Engineer: The target is the phosphohistidine phosphatase SixA from Rheinheimera, possibly just one domain of it: MSVQTIYLLRHTKAEDRSVLRPDVDRCLVEKGRQQAMRIGNFVRRQQLQPDLVLTSPYPRALQTAMLVCASADVQTEVQETLWLSHGTAAKIQLEQIEQARADWPAKLLLVGHEPELSQLLALMLDCSANRLSIKKGTLVAVQYDAQAGWRLLWSLPCQLMR

The starting design is a 76-residue minibinder: MSKREKNRIKQILFLFKQMLKLIDTGEISEKLFERFLRKISRYDKKIKNFKNGEVKSLDELKSFVAEQYKKYKKLL

Co-folded model of the target and the binder:
Amino acid sequence: MSVQTIYLLRHTKAEDRSVLRPDVDRCLVEKGRQQAMRIGNFVRRQQLQPDLVLTSPYPRALQTAMLVCASADVQTEVQETLWLSHGTAAKIQLEQIEQARADWPAKLLLVGHEPELSQLLALMLDCSANRLSIKKGTLVAVQYDAQAGWRLLWSLPCQLMR
Amino acid sequence: MSKREKNRIKQILFLFKQMLKLIDTGEISEKLFERFLRKISRYDKKIKNFKNGEVKSLDELKSFVAEQYKKYKKLL
Repeated sequence: MSVQTIYLLRHTKAEDRSVLRPDVDRCLVEKGRQQAMRIGNFVRRQQLQPDLVLTSPYPRALQTAMLVCASADVQTEVQETLWLSHGTAAKIQLEQIEQARADWPAKLLLVGHEPELSQLLALMLDCSANRLSIKKGTLVAVQYDAQAGWRLLWSLPCQLMR
Repeated sequence: MSKREKNRIKQILFLFKQMLKLIDTGEISEKLFERFLRKISRYDKKIKNFKNGEVKSLDELKSFVAEQYKKYKKLL
């Protein structure tokens, strides 16, 4: 089994919650768009180059994925993926990954939300989710190893990307 | 028009809107502009890029993107 790397990304800064804008409709704000462009530049400079990009269909996640890929010159289409939506149980997300990953390329990007991403990562690493904090715009690299299962390679918040 | 096609047009519109913002703030470069157009062309191959490596003014880039935005907006 070849090595497979999944990059997990929490969407960048979005509109605040308010009674005037339902949560599902919140979009990125200017700072969030700048963060997504910065992340994309990091992906390009470090040659991370995913060959499959899946995102929550929520606008804040989709917009993050689109800007990251445009800035990174990632050629594959950004695919909206319902099981990455906010509110999807992390166990379901892991089941979808385990069921599909044999058919996935060696490098892929998944864009989603908290608390789902920290809960998913906790399941992958066999640890408690309350020990994990994934700030908006944090990029996490996990890699599947046939002997150990999922391993955390690194976690990098947007402000540390050069 | 199918829901998938409408979503694709909305994504193209979003990318063009971001390009306009980058032009207005002076954060656009020729390479970044080309990267955005390449990404958009994956959704619609009919998007024509600038040819011959000619340097374009910021006004020319803005006019091109604004025209493309209006074109796709009408499809919704």

Where do they meet?

Analyst: The binder's first two helices cover a greasy helical patch formed by the target's Met37, Leu62, Met66, Leu67 and Ala70. Around it lie the target's Glu30, Arg33 and Arg44, and a loop stretch from Asp73 to Glu80. All structures and effects here are computed, and none has been confirmed by experiment.

Engineer: What does L22V do to the binder?

Analyst: It brings a large predicted loss. Leu22, in the first helix, only grazes the target's Met37, yet with valine the complex cannot be placed reliably. That light contact hardly explains it, though valine's branching near the backbone may disfavor the helix.

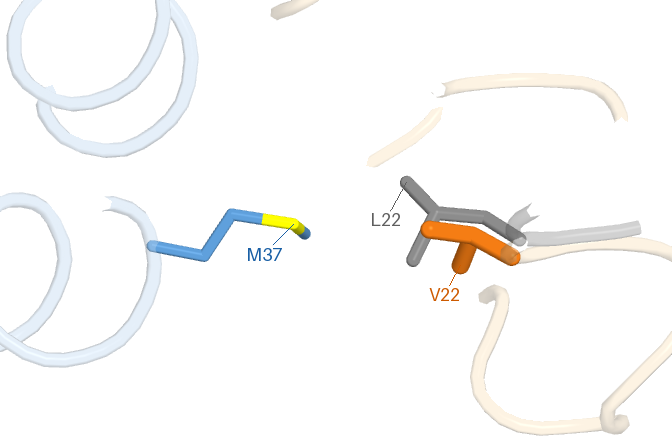
L22V near the target's Met37, with the old side chain gray, the new one orange and target residues blue. Only one of the repeated predictions is pictured each time, with dashes for its possible hydrogen bonds; the discussion ignores those that don't recur across predictions.

Engineer: And Q11R, in the same helix?

Analyst: Computed binding goes up sharply. Gln11 lies against the target's Leu62 and Met66 and hydrogen-bonds to Glu80. Arginine keeps Met66, forms a salt bridge with Glu80 and reaches the backbone of Val78. Its long stem and charged tip probably suit this boundary between greasy and acidic surface. This becomes the working design.

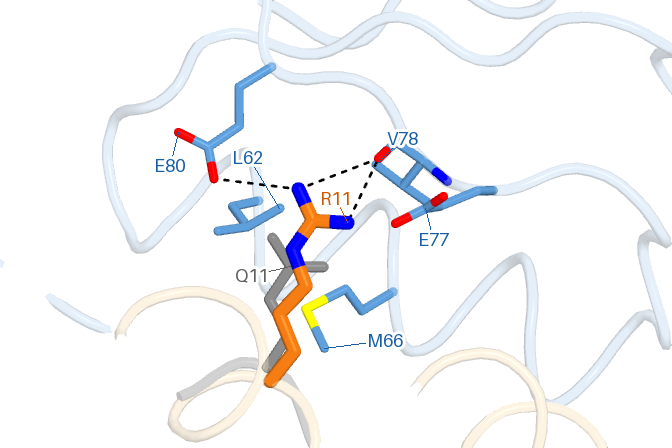
Q11R with the target's Leu62, Met66, Val78 and Glu80.

Engineer: What about T25K+Y43M?

Analyst: The pair is predicted to strengthen binding, and both changes join the working design. Thr25, in the first helix, has no lasting contact, whereas lysine pairs with the target's Glu30. In the second helix, Met43 brushes the target's Glu77 just as tyrosine does. The salt bridge is a plausible cause, but neither change is isolated.

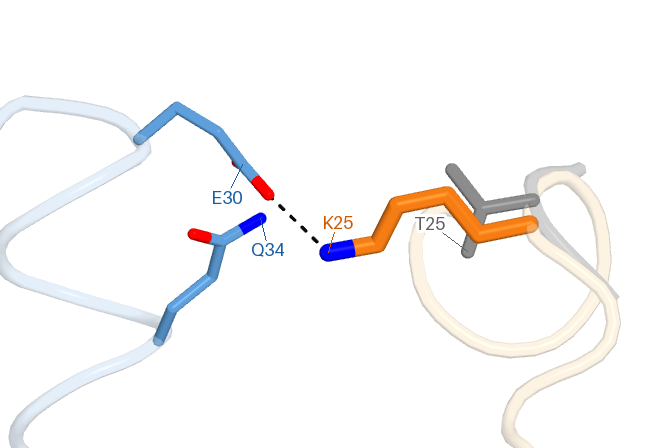
T25K with the target's Glu30 and Gln34.

Engineer: How does L32E fare?

Analyst: Computed binding drops steeply. Leu32, in the second helix, rests on the target's Met37. With glutamate the binder sits differently, bridging to the target's Arg33 but also crowding the like-charged Glu30. The new ion pair apparently cannot replace the hydrophobic contact.

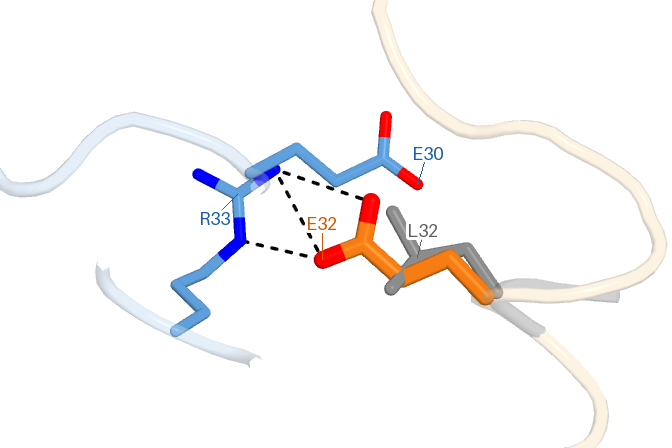
L32E with the target's Glu30 and Arg33, the old binder overlaid on the new pose.

Engineer: What happens with F14D?

Analyst: The predicted loss is large. From the first helix, Phe14 spans the target's Gln63, Met66 and Leu67, and aspartate leaves no dependable binding arrangement. It likely covers too little of that surface, and burying its charge would be costly.

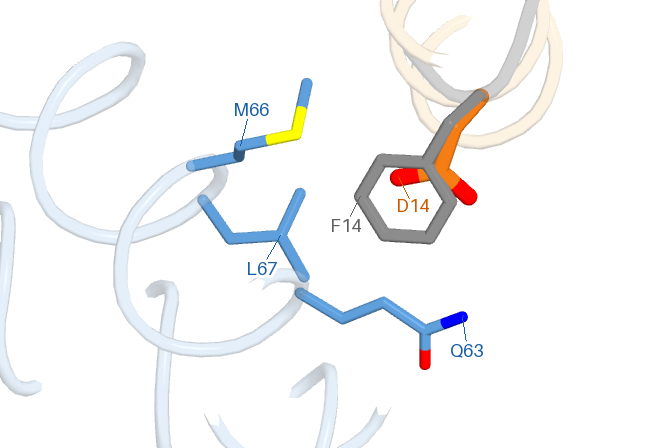
F14D on the earlier pose, with the target's Gln63, Met66 and Leu67.

Engineer: And F14Y?

Analyst: It is also predicted to weaken binding greatly. The ring remains, but no trustworthy pose does. Tyrosine adds only a hydroxyl, which suggests the spot beside the target's Met66 and Leu67 is snug or intolerant of polar groups.

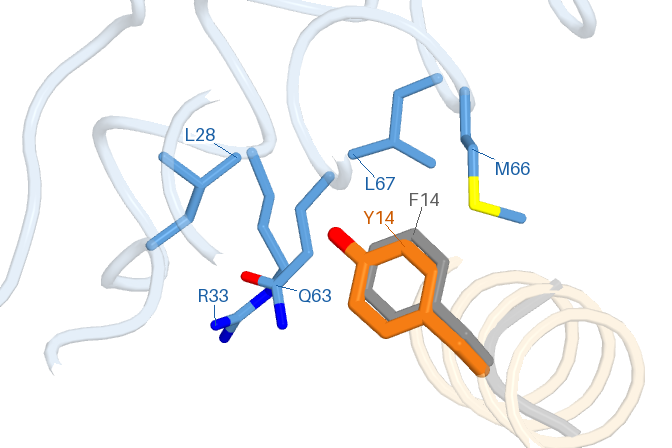
F14Y on the earlier pose, with the target's Arg33, Gln63, Met66 and Leu67.

Engineer: What comes of K21E+D44S?

Analyst: Computed binding falls a long way. Lys21, in the first helix, sits near the target's like-charged Arg33, and glutamate turns that into a salt bridge. Binder position 44, in a loop, has no stable target contact before or after. These contacts don't explain the loss, and this candidate cannot separate the changes.

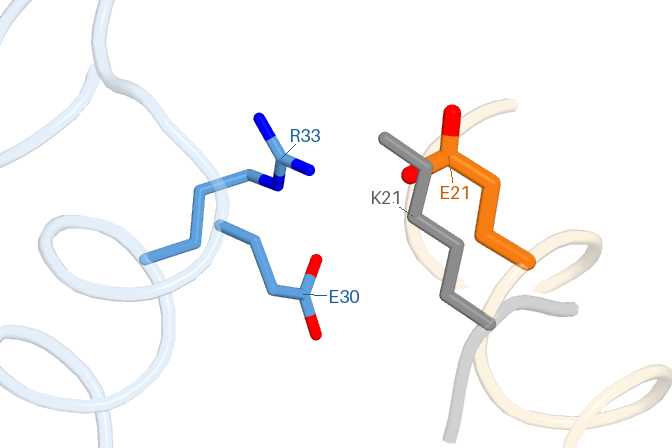
K21E with the target's Glu30 and Arg33.

Engineer: Where does N7K land?

Analyst: Computed binding is essentially unchanged, so the change is not kept. Asn7, early in the first helix, makes no regular contact, while lysine bridges to the target's Glu80. The binder's Arg11 already pairs with that carboxylate, so another partner may add little.

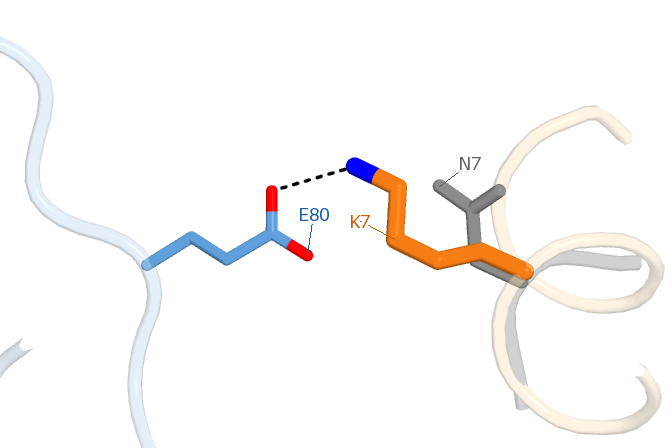
N7K with the target's Glu80.

Engineer: And K21E+L32E together?

Analyst: They give a large predicted loss. The binder takes another pose, with Glu21 leaving the target's Arg33 and finding no steady partner. Glu32 again trades the target's Met37 for Arg33 and an uncomfortable closeness to Glu30. The result resembles L32E alone, so K21E offers no rescue.

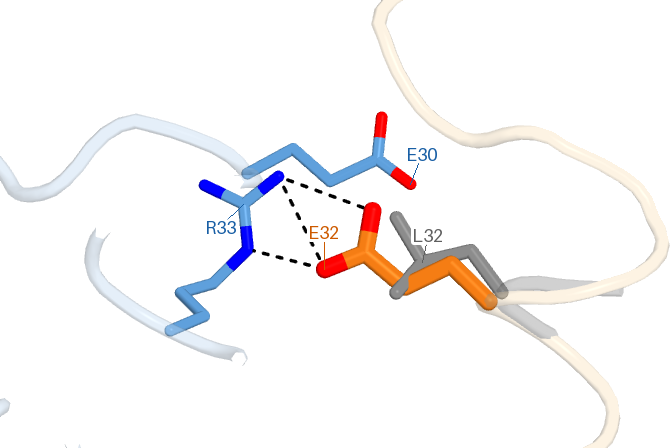
L32E with the target's Glu30 and Arg33, the old binder overlaid on the new pose.

Engineer: What does R42H do?

Analyst: Predicted binding stays about level. Arg42, in the second helix, hydrogen-bonds to the target's Gln75 and the backbone of Val74. Histidine gives up those bonds but lies against Gln75 and Glu77, while the binder's Arg11 settles closer to Glu80. These differences may offset one another, and the working design keeps arginine.

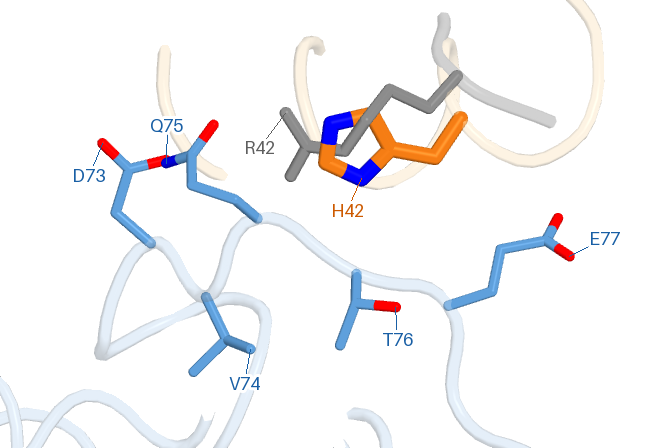
R42H with the target's loop from Asp73 to Glu77.

Engineer: How about L15V+F36I?

Analyst: Computed binding goes down heavily. Leu15, in the first helix, meets the target's Met66, and Phe36, in the second, covers Met37, Leu67 and Ala70. With both shrunk, the binder's placement becomes uncertain. The hydrophobic center may be underfilled, though the pair doesn't show which change is responsible.

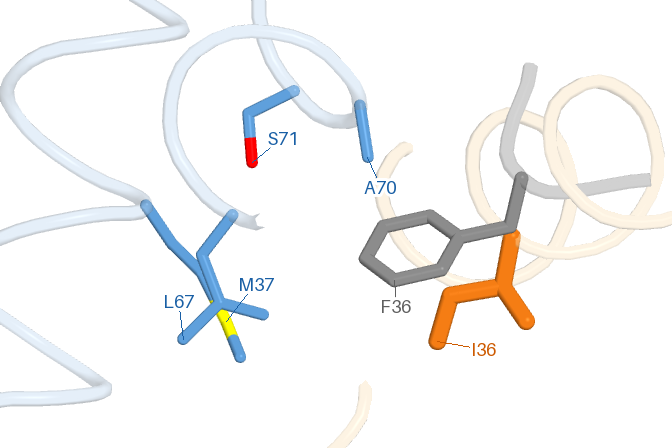
F36I with the target's Met37, Leu67, Ala70 and Ser71.

Engineer: And Q18I?

Analyst: That is predicted to weaken binding substantially. Isoleucine touches the target's Leu67 from the first helix, as glutamine does, but the binder shifts. Its Leu32 loses the target's Met37, and its Lys39 loses a backbone bond to Val74. The branched shape may fit poorly enough to displace the second helix.

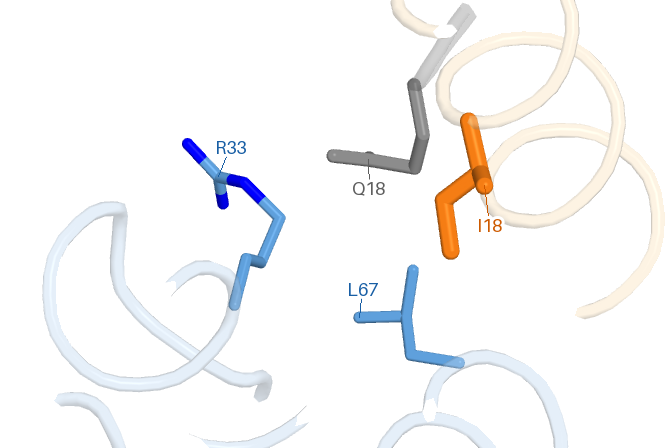
Q18I with the target's Arg33 and Leu67.

Engineer: What is the effect of R38N+F64Y?

Analyst: There is a predicted loss, milder than the previous one. Arg38, in the second helix, forms a salt bridge with the target's Asp73, which the short, neutral asparagine scarcely reaches. Binder position 64, in the third helix, has no consistent target contact either way. The broken bridge is the likelier cause, but it isn't tested alone.

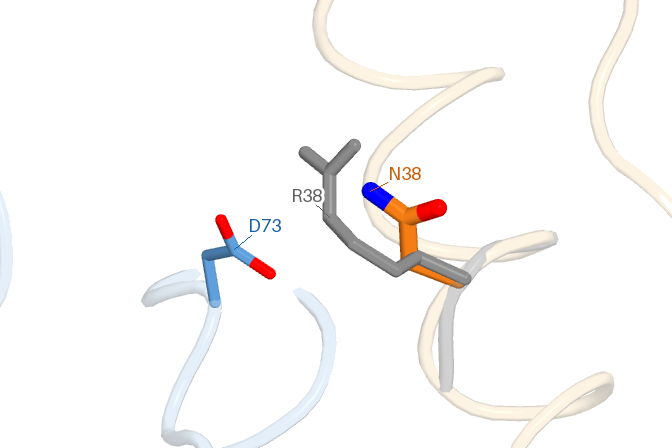
R38N with the target's Asp73.

Engineer: What about L15V by itself?

Analyst: Computed binding plunges. Leucine reaches the target's Met66, whereas valine, shorter by a carbon, yields no convincing complex. Reach or helix preference probably matters here. This change alone could account for the result of L15V+F36I, leaving the effect of F36I unknown.

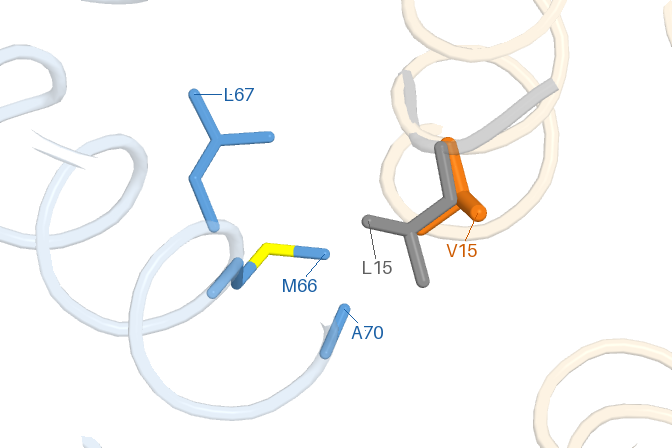
L15V on the earlier pose, with the target's Met66, Leu67 and Ala70.

Engineer: How does R35L turn out?

Analyst: It produces a large predicted loss. Arg35, in the second helix, lies against the target's Asp73 and like-charged Arg44, and hydrogen-bonds to the backbone of Ser71. With leucine the docking is unresolved. Arginine's reach and hydrogen bonding seem to outweigh any repulsion.

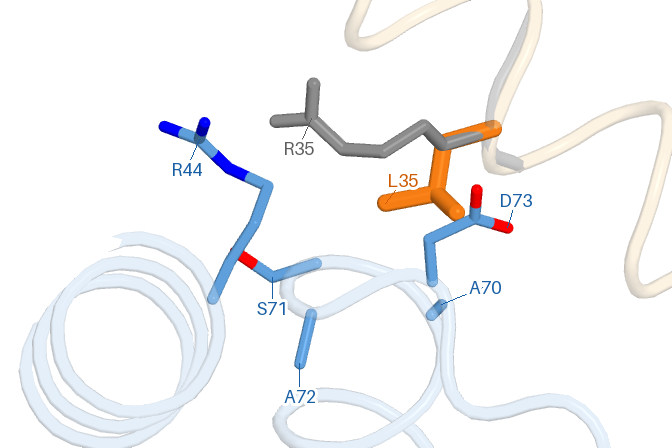
R35L on the earlier pose, with the target's Arg44, Ser71 and Asp73.

Engineer: And K39A?

Analyst: Computed binding goes up, and the change enters the working design. Lys39, in the second helix, touches the target's Ala70 and bonds to the backbone of Val74 and Thr76. Alanine keeps only Ala70, but the binder's Arg11, Arg42 and Met43 now nestle against the target's Glu80, Thr76 and Glu77, respectively. Removing bulk may let these neighbors seat better.

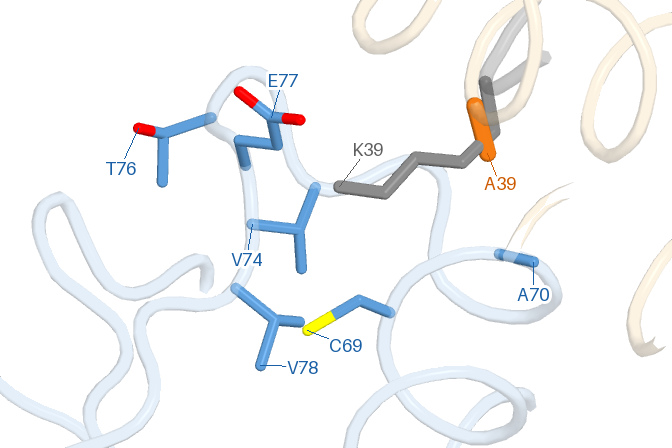
K39A with the target's Ala70, Val74, Thr76 and Glu77.

Engineer: What does K21E do alone?

Analyst: It is predicted to weaken binding severely. The binder adopts another pose, and Glu21 has no persistent contact, even with the target's Arg33. Every candidate carrying K21E shows a large predicted loss, with or without that salt bridge. The nearby acidic Glu30 of the target might contribute, but the contacts don't settle it.

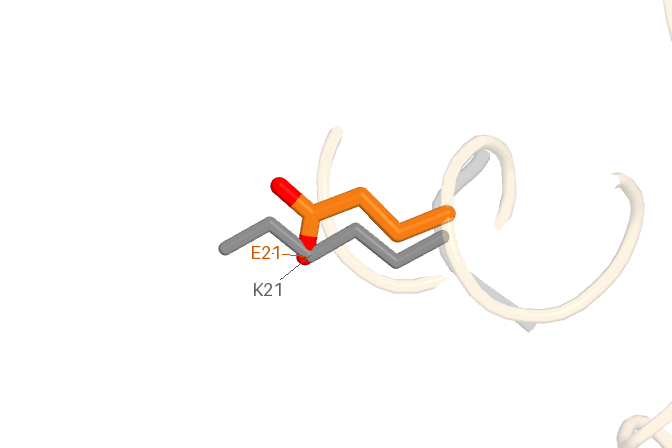
K21E with the old binder overlaid on the new pose and no target residue close enough to draw.

Engineer: Which design comes out best overall?

Analyst: The one carrying Q11R+T25K+K39A+Y43M, with a confidently modelled interface and a large predicted gain over the start: MSKREKNRIKRILFLFKQMLKLIDKGEISEKLFERFLRAISRMDKKIKNFKNGEVKSLDELKSFVAEQYKKYKKLL

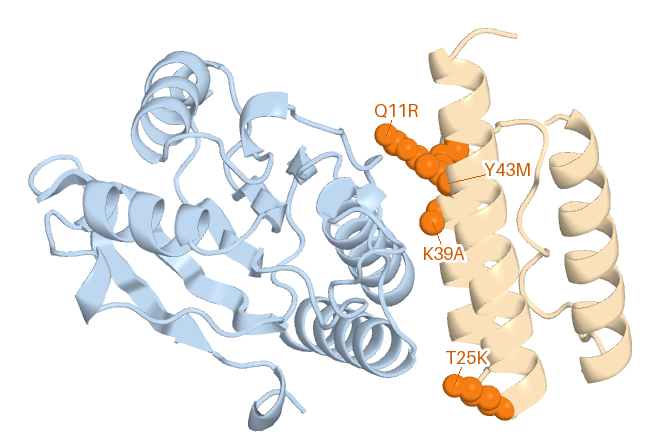
The final complex, with the target pale blue, the binder pale orange and the changed side chains as orange spheres.

Engineer: So what does this target want from a binder?

Analyst: The predictions favor a closely fitted hydrophobic center, with the binder's Phe14, Leu15, Leu22, Leu32 and Phe36 covering the target's Met37, Met66 and Leu67, and Gln18 alongside. Around it they favor long, basic side chains: Arg11 for the target's Glu80, Arg35 for the Ser71 backbone and, less certainly, Lys25 for Glu30 and Arg38 for Asp73. Binder position 39 does better with small alanine, while 7 and 42 tolerate the alternatives tried.

They disfavor aspartate or tyrosine at binder position 14, valine at 15 or 22, isoleucine at 18, leucine at 35, and glutamate at 21 or 32. Charge pairing alone is a poor guide here, since a new salt bridge can accompany a predicted gain, no change or a loss.